How does a binder hold on to a surface crowded with charge? This site on the bacterial sulfur reduction protein DsrE mixes acidic side chains and a lysine with aliphatic and aromatic groups, and any charge a binder covers must be compensated for the water it loses.

The target sequence is: MDEQKLLMIMTSGANTPTRCAAPFAMATVAAVMDSEVAMVFNMDGISLLKKGVAENVYALEGGMSALEFLRQAKEAGVSIYACAPALDLYHMTKADLIDEVDEVVGGAWVIEEGYESDMVLTF

The starting nanobody is: EVQLVESGGGLVQPGRSLTLSCAASGSTVRNRTMGWYRQAPGKQRELVAAIRAGGTDYADSVKGRFTISRDNAKNSIYLQMNSLRPEDTALYYCARKRSFKPEYDRWGQGTQVTVSS

Folding the sequences together gives this model.
């Protein structure tokens, strides 16, 4: 069985709630299938990592919140990264981030890890 | 599962050359960060050479003498070791970075290089 490395670049966030479920579900599936999976949040996606936001974001009425999806992905082994320029754009600091964020990273990290990944998906 | 198998070690005289090979299976070597480490008896394992998507790095003690390279068609990396010295004597390991963290997490079993008269 081949080991796989998946990087997901999440650019959608609280402004587009319907885009905030499937990416986490796909990441969870990949992790359950024994892939090494990271999600890095940039642009509007960073809003989902701000305390107080993702628990109120729902792609489907009556479904799980984006935070619940994110926690399922994390439980399955998905690593969560915040893009530093996006924090500045949204006037956030590291203190504003939910506990599930593994690290704040820069553009160089994203490019380097993308080059090394078997698959890169952007949402 | 990823497997790394080293070969090409042996006994050689000082000043001679050896080429080590590391064949990978279970995943591609293309664009992966991989490296050669060595461990002499009673010493800590040390990085000798690394190859990344963006370039190569060498320990100061081997710069100009050793060259790491990659062959995607054979799914292998190599270490060309020239001008060998007795202090290069060690067990040489191939290693591969797989996590989104900087540490190497896949290791071969090693191939012995002994440099003596």
């Amino acid at each position: 069985m081949d080991e796989q490395k998946l990087l997901m670049i999440m650019t959608s966030g609280a402004n587009t709630p319907t885009r905030c479920a499937a990416p986490f579900a796909m990441a969870t599936v990949a992790a359950v299938m024994d892939s090494e999976v990271a999600m890095v949040f940039n642009m509007d996606g960073i809003s989902l990592l701000k305390k107080g936001v993702a628990e109120n974001v729902y792609a489907l009425e009556g479904g799980m919140s984006a935070l619940e999806f994110l926690r399922q992905a994390k439980e399955a082994g998905v690593s969560i990264y915040a893009c530093a320029p996006a924090l500045d754009l949204y006037h956030m600091t590291k203190a504003d981030l939910i506990d599930e964020v593994d690290e704040v990273v820069g553009g160089a990290w994203v490019i380097e890890e993308g080059y090394e990944s078997d698959m890169v998906l952007t949402f | 599962e990823v497997q790394l198998v080293e070969s090409g070690g042996g006994l050689v005289q000082p000043g001679r050359s050896l080429t080590l090979s590391c064949a990978a299976s279970g995943s591609t070597v293309r664009n992966r960060t991989m490296g050669w480490y060595r461990q002499a008896p009673g010493k800590q394992r040390e990085l000798v050479a690394a190859i990344r998507a963006g370039g190569t790095d060498y320990a100061d003690s081997v710069k100009g003498r050793f060259t790491i390279s990659r062959d995607n068609a054979k799914n292998s990396i190599y270490l060309q070791m020239n001008s060998l010295r007795p202090e290069d004597t060690a067990l040489y390991y191939c290693a591969r970075k797989r996590s989104f963290k900087p540490e190497y997490d896949r290791w071969g079993q090693g191939t012995q290089v002994t440099v003596s008269s």

All structures and outcomes here come from computer prediction, and none from experiment. Numbering runs sequentially along each chain, without an antibody scheme. The starting nanobody is the first running best, and replacements carry forward only when they improve on the running best.

## Trial 1: R98->N

What does R98->N do in the binder's CDR3? Predicted affinity falls sharply. The arginine lies against target E3 and hydrogen-bonds to the backbone of target Q4, whereas the variant cannot be placed reliably. Asparagine may unsettle the loop, though there are no new contacts to confirm this.

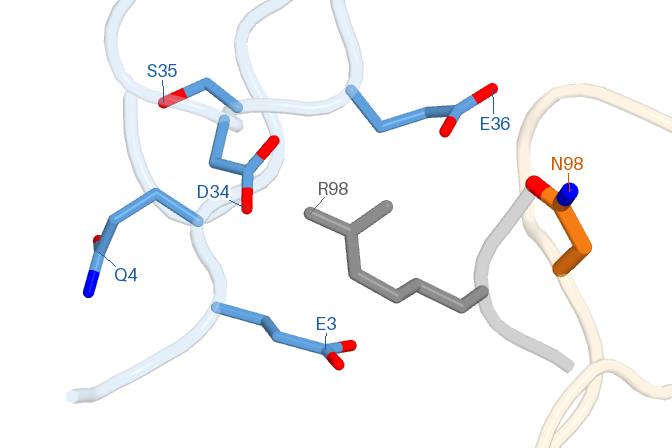
R98->N is overlaid on the earlier pose, with the old side chain gray, the new one orange, and target E3, Q4 and E36 blue. Dashes in these pictures mark polar contacts in a single prediction; the discussion ignores those that don't recur across predictions.

## Trial 2: G54->L and R98->Y

What about R98->Y together with G54->L in CDR2? The pair is predicted to be advantageous and enters the running best. Where glycine has no stable partner, L54 meets target Y115, while binder A53 loses its contact there. Y98 keeps the arginine's contacts, adds packing against target K5 and E36, and hydrogen-bonds to K5. Binder S27 also gains a hydrogen bond to target E3. Neither replacement can take the credit alone.

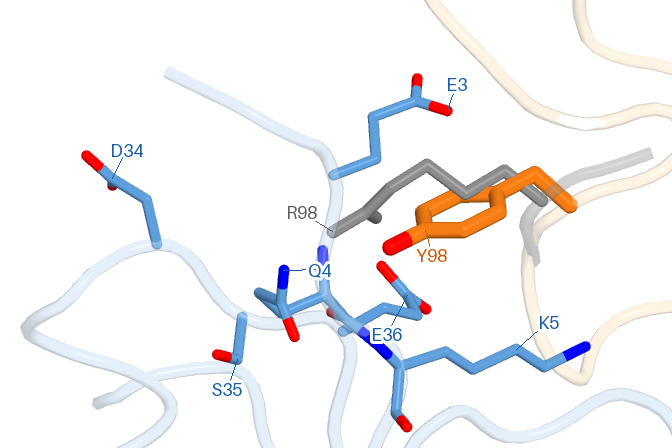
R98->Y is shown with target E3, Q4, K5 and E36.

## Trial 3: R96->P

How does R96->P fare at the base of CDR3? It is predicted to be severely damaging. In the running best, R96 forms a salt bridge with target E3, and with proline no dependable binding arrangement emerges. Proline both removes the charge and constrains the backbone, so either could be responsible.

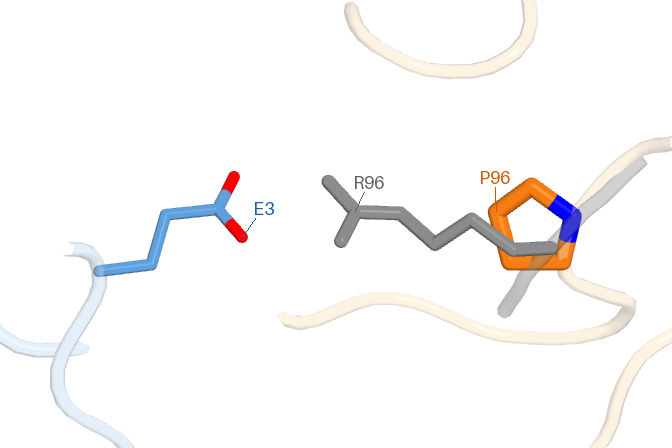
R96->P is overlaid on the earlier pose beside target E3.

## Trial 4: F100->V

What follows from F100->V, further along CDR3? Predicted affinity falls a long way. F100 nestles among target strand residues, including L7, V37, A38 and Y81, and helix residues W109 and E113. The variant has no trustworthy pose. Valine is also hydrophobic, but is probably too short to fill this pocket.

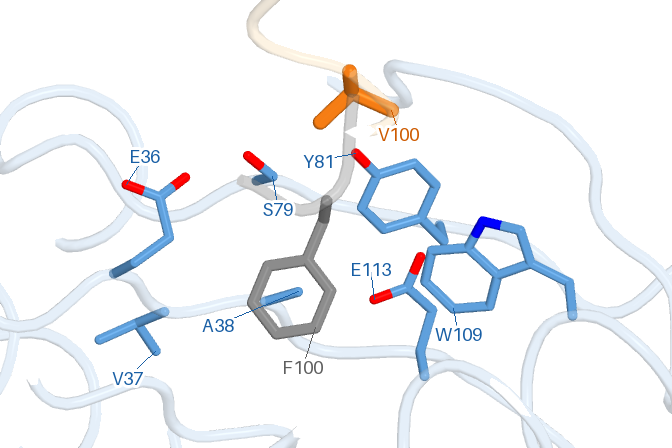
F100->V is overlaid on the earlier pose among target V37, A38, Y81, W109 and E113.

## Trial 5: S99->P

And S99->P, next door? Predicted affinity rises, and the proline joins the running best. Serine rests against target E36, while proline reaches K5 as well. Binder R32 gains a salt bridge to target E3, and binder G26 and N31 hydrogen-bond to the target backbone, although Y98 gives up several contacts. The ring may hold CDR3 in a shape that suits the site.

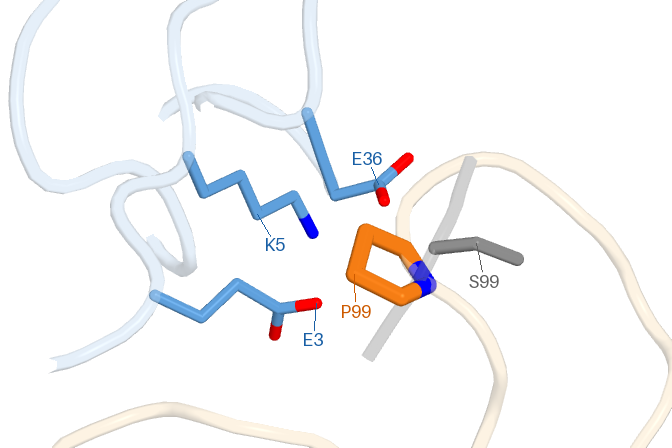
S99->P is shown with target E3, K5 and E36.

## Trial 6: R96->Y

What happens with R96->Y? Predicted affinity falls steeply. The salt bridge to target E3 is no longer possible, and the binder's placement becomes uncertain. Since tyrosine lacks proline's backbone constraint, the lost positive charge is the simplest explanation for both results.

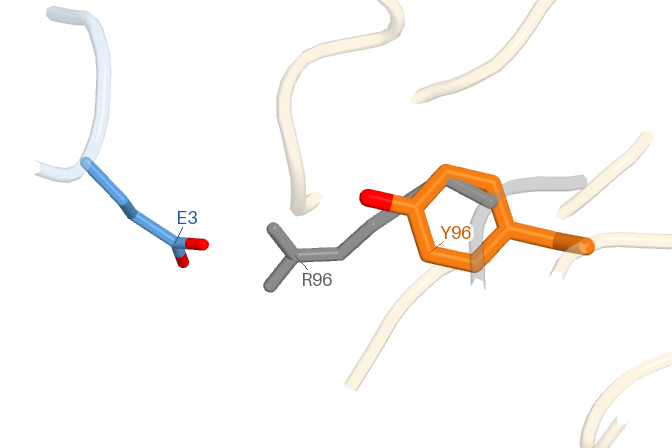
R96->Y is shown beside target E3.

## Trial 7: Y98->N

With P99 in place, what does Y98->N do? The replacement is predicted to be very damaging. By now the tyrosine only grazes target E36. Asparagine hydrogen-bonds to that residue, but the binder sits differently on the target. A new hydrogen bond apparently means little if the wider arrangement changes.

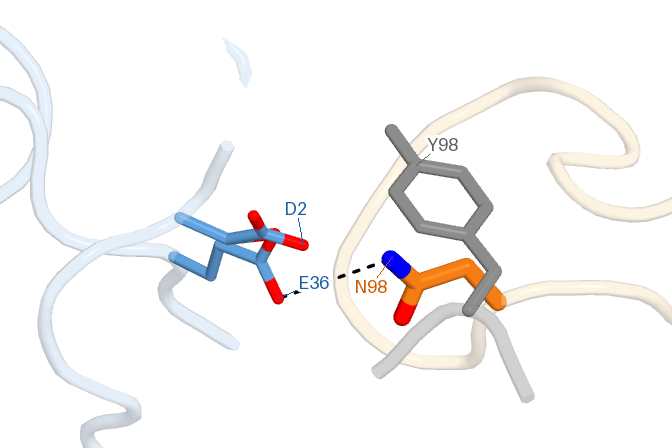
Y98->N is shown with target D2 and E36.

## Trial 8: A53->T

How does CDR2 respond to A53->T? Predicted affinity falls. Alanine leans on target Y115 in the current running best, and so does threonine. Binder N31 gains contact with target E116, but V2 and R32 lose their hold on target E3, and L54 leaves target E112. The branched side chain may nudge the binder out of position.

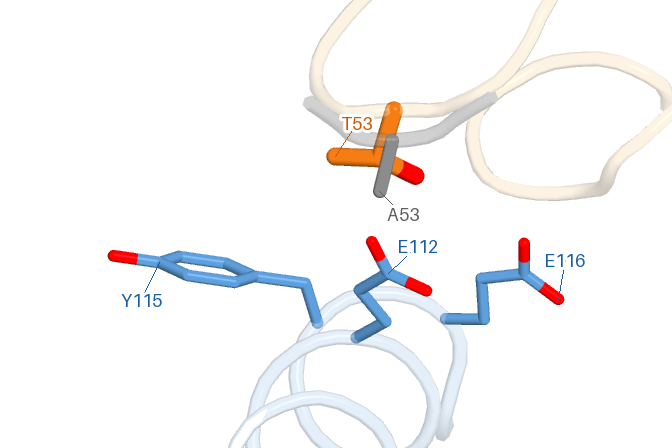
A53->T is shown with target E112, Y115 and E116.

## Trial 9: K101->R

Does K101->R in CDR3 make a difference? It is predicted to be tolerated, with affinity essentially unchanged, so the running best keeps lysine. Both side chains merely brush target S79, Y81 and D102, as might be expected of a charge-preserving exchange at the rim.

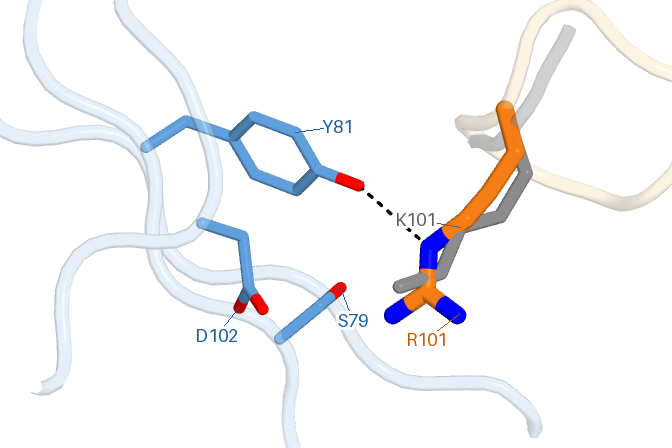
K101->R is shown with target S79, Y81 and D102.

## Trial 10: A53->N

What of A53->N? Here predicted affinity falls heavily. Asparagine still meets target Y115, but binder N31 trades its hydrogen bond to that residue's backbone for packing against target E116, and R32 loses its salt bridge to target E3. Taken with threonine, this suggests little room for a larger, polar group.

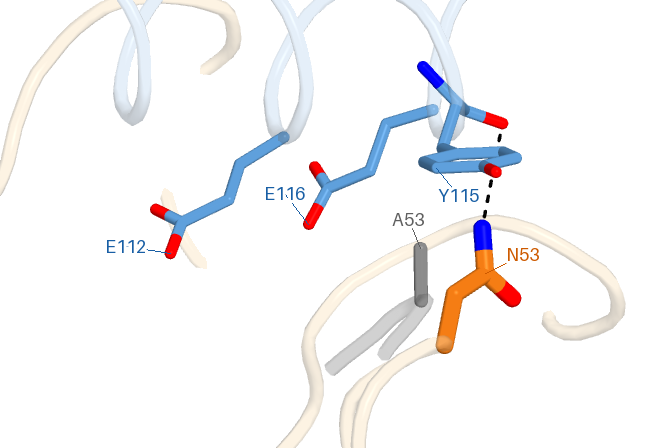
A53->N is shown with target E112, Y115 and E116.

## Trial 11: Y98->A

What if Y98->A removes the ring from this CDR3 position? The change is predicted to be advantageous and is carried forward. Tyrosine only skims target E36, and alanine has no lasting contact, so contacts do not explain the gain. Perhaps the loop settles more easily around a small, nonpolar residue. The trouble with asparagine seems to involve more than lost bulk.

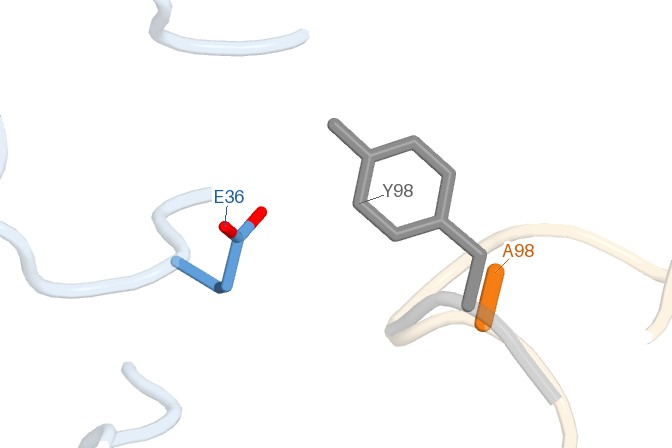
Y98->A is shown beside target E36.

## Trial 12: S27->K and N31->F

Turning to CDR1, how do S27->K and N31->F fare together? Predicted affinity falls greatly. Both original residues touch the target only lightly. K27 engages target D2 and E3 and forms a salt bridge with D118, while F31 lies against target Y115. However, binder G26 and R32 lose their bonds to target E3, R32 approaches the like charge of target K5, and A53 leaves target Y115. These costs may outweigh the gains, but neither replacement can be singled out.

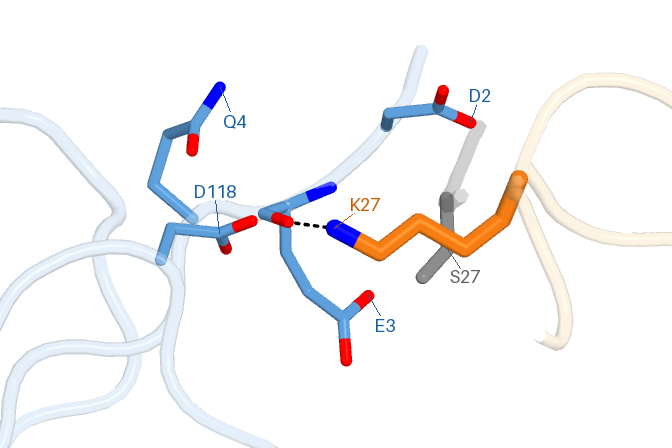
S27->K is shown with target D2, E3, Q4 and D118.

## Trial 13: G26->K

What does G26->K bring to CDR1? It is predicted to be damaging. The glycine's backbone hydrogen-bonds to that of target E3, whereas lysine makes only glancing contact with target M1. Binder R32 also loses its links to target E3 and E116, and F100 slips from target L6. Glycine may permit a backbone shape that lysine disfavors.

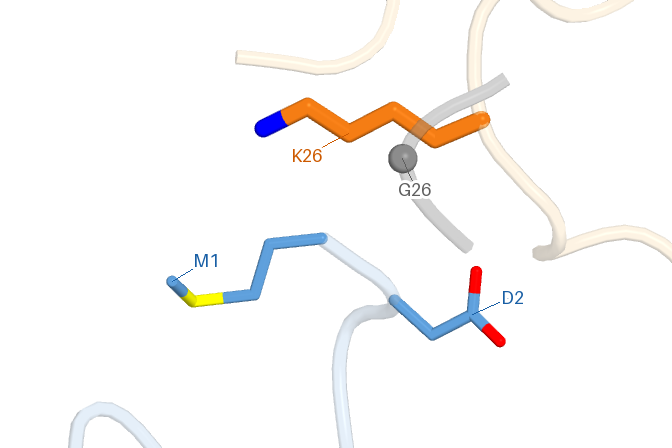
G26->K is shown with target M1 and D2.

## Trial 14: F100->L

How does F100->L compare with the running best? Predicted affinity falls drastically. Phenylalanine fills its pocket while its backbone hydrogen-bonds to target Y81 and E113, but leucine yields no credible pose. Since valine and leucine both fare badly, the pocket probably favors the size and flatness of an aromatic ring.

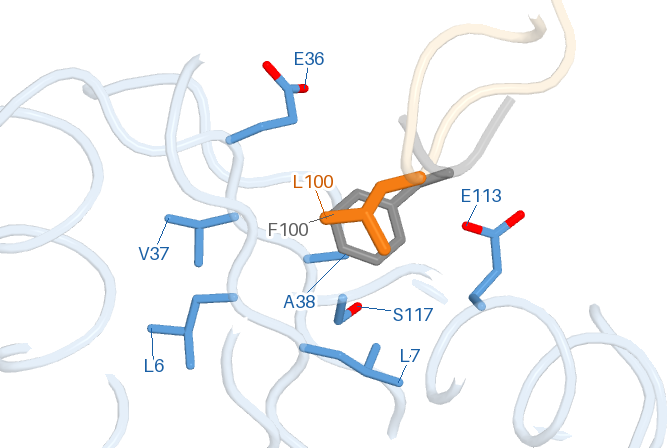
F100->L is shown among target L6, L7, V37, A38 and E113.

## Trial 15: S27->Y and R32->F

What comes of pairing S27->Y with R32->F in CDR1? The combination is predicted to be highly damaging. Y27, like serine, hardly reaches the target. F32 rests against target E3 and K5 but lacks the arginine's salt bridges to E3 and D118 and its hydrogen bond to the E116 backbone. Binder G26 loses its backbone bond too. Lost charge pairing is a plausible cause, although R32->F is not tested alone.

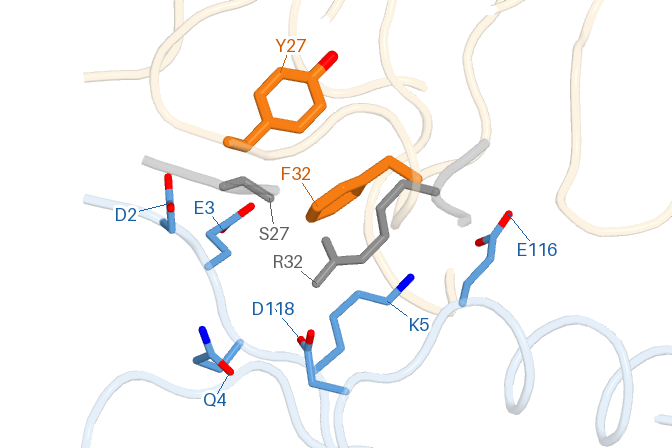
S27->Y and R32->F are shown with target D2, E3, K5, E116 and D118.

## Trial 16: S27->R

And what does S27->R do by itself? Predicted affinity falls. Where serine just brushes target D2 and E3, arginine presses against both, hydrogen-bonds to the E3 backbone and forms a salt bridge with target D118. Yet binder G26 again loses its bond to target E3, and A53 its contact with target Y115. Every variant with a larger residue at position 27 shares these losses, which suggests that bulk here displaces useful contacts.

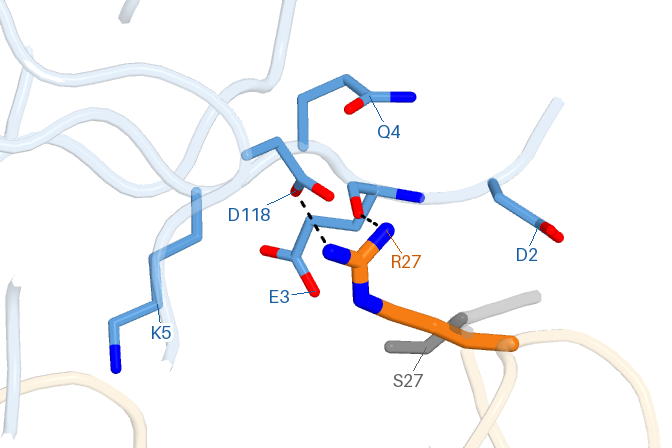
S27->R is shown with target D2, E3, K5 and D118.

## What this target wants

The best design overall comes from trial 11. It differs from the start by G54->L, R98->A and S99->P, has a confidently modelled interface, and is predicted to bind far better.

Its sequence is: EVQLVESGGGLVQPGRSLTLSCAASGSTVRNRTMGWYRQAPGKQRELVAAIRALGTDYADSVKGRFTISRDNAKNSIYLQMNSLRPEDTALYYCARKAPFKPEYDRWGQGTQVTVSS

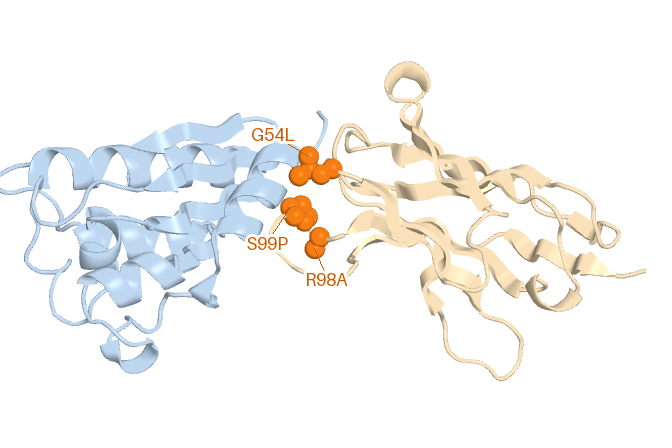
The final complex shows the target in pale blue and the binder in pale orange, with side chains that differ from the start as orange spheres.

The predictions favor an aromatic anchor supported by well-placed positive charges. Binder F100 fills the pocket between the target's strands and helix, and smaller aliphatic residues do not substitute for it. Arginine is favored at binder position 96, facing target E3. In the model, binder R32 pairs with target E3 and D118, K97 with target E113, and T33 with target E116, though none of these is tested individually.

Around that core, the predictions favor proline at binder position 99, glycine at 26, and small residues at 27, 53 and 98. Leucine at 54 lies against target Y115, but its own contribution is never isolated. Position 101 accepts lysine or arginine.

The predictions disfavor asparagine at 98, larger polar residues at 53, and long CDR1 side chains that gain contacts at the expense of existing ones. Even on this acidic surface, added positive charge at binder position 26 or 27 brings no predicted benefit.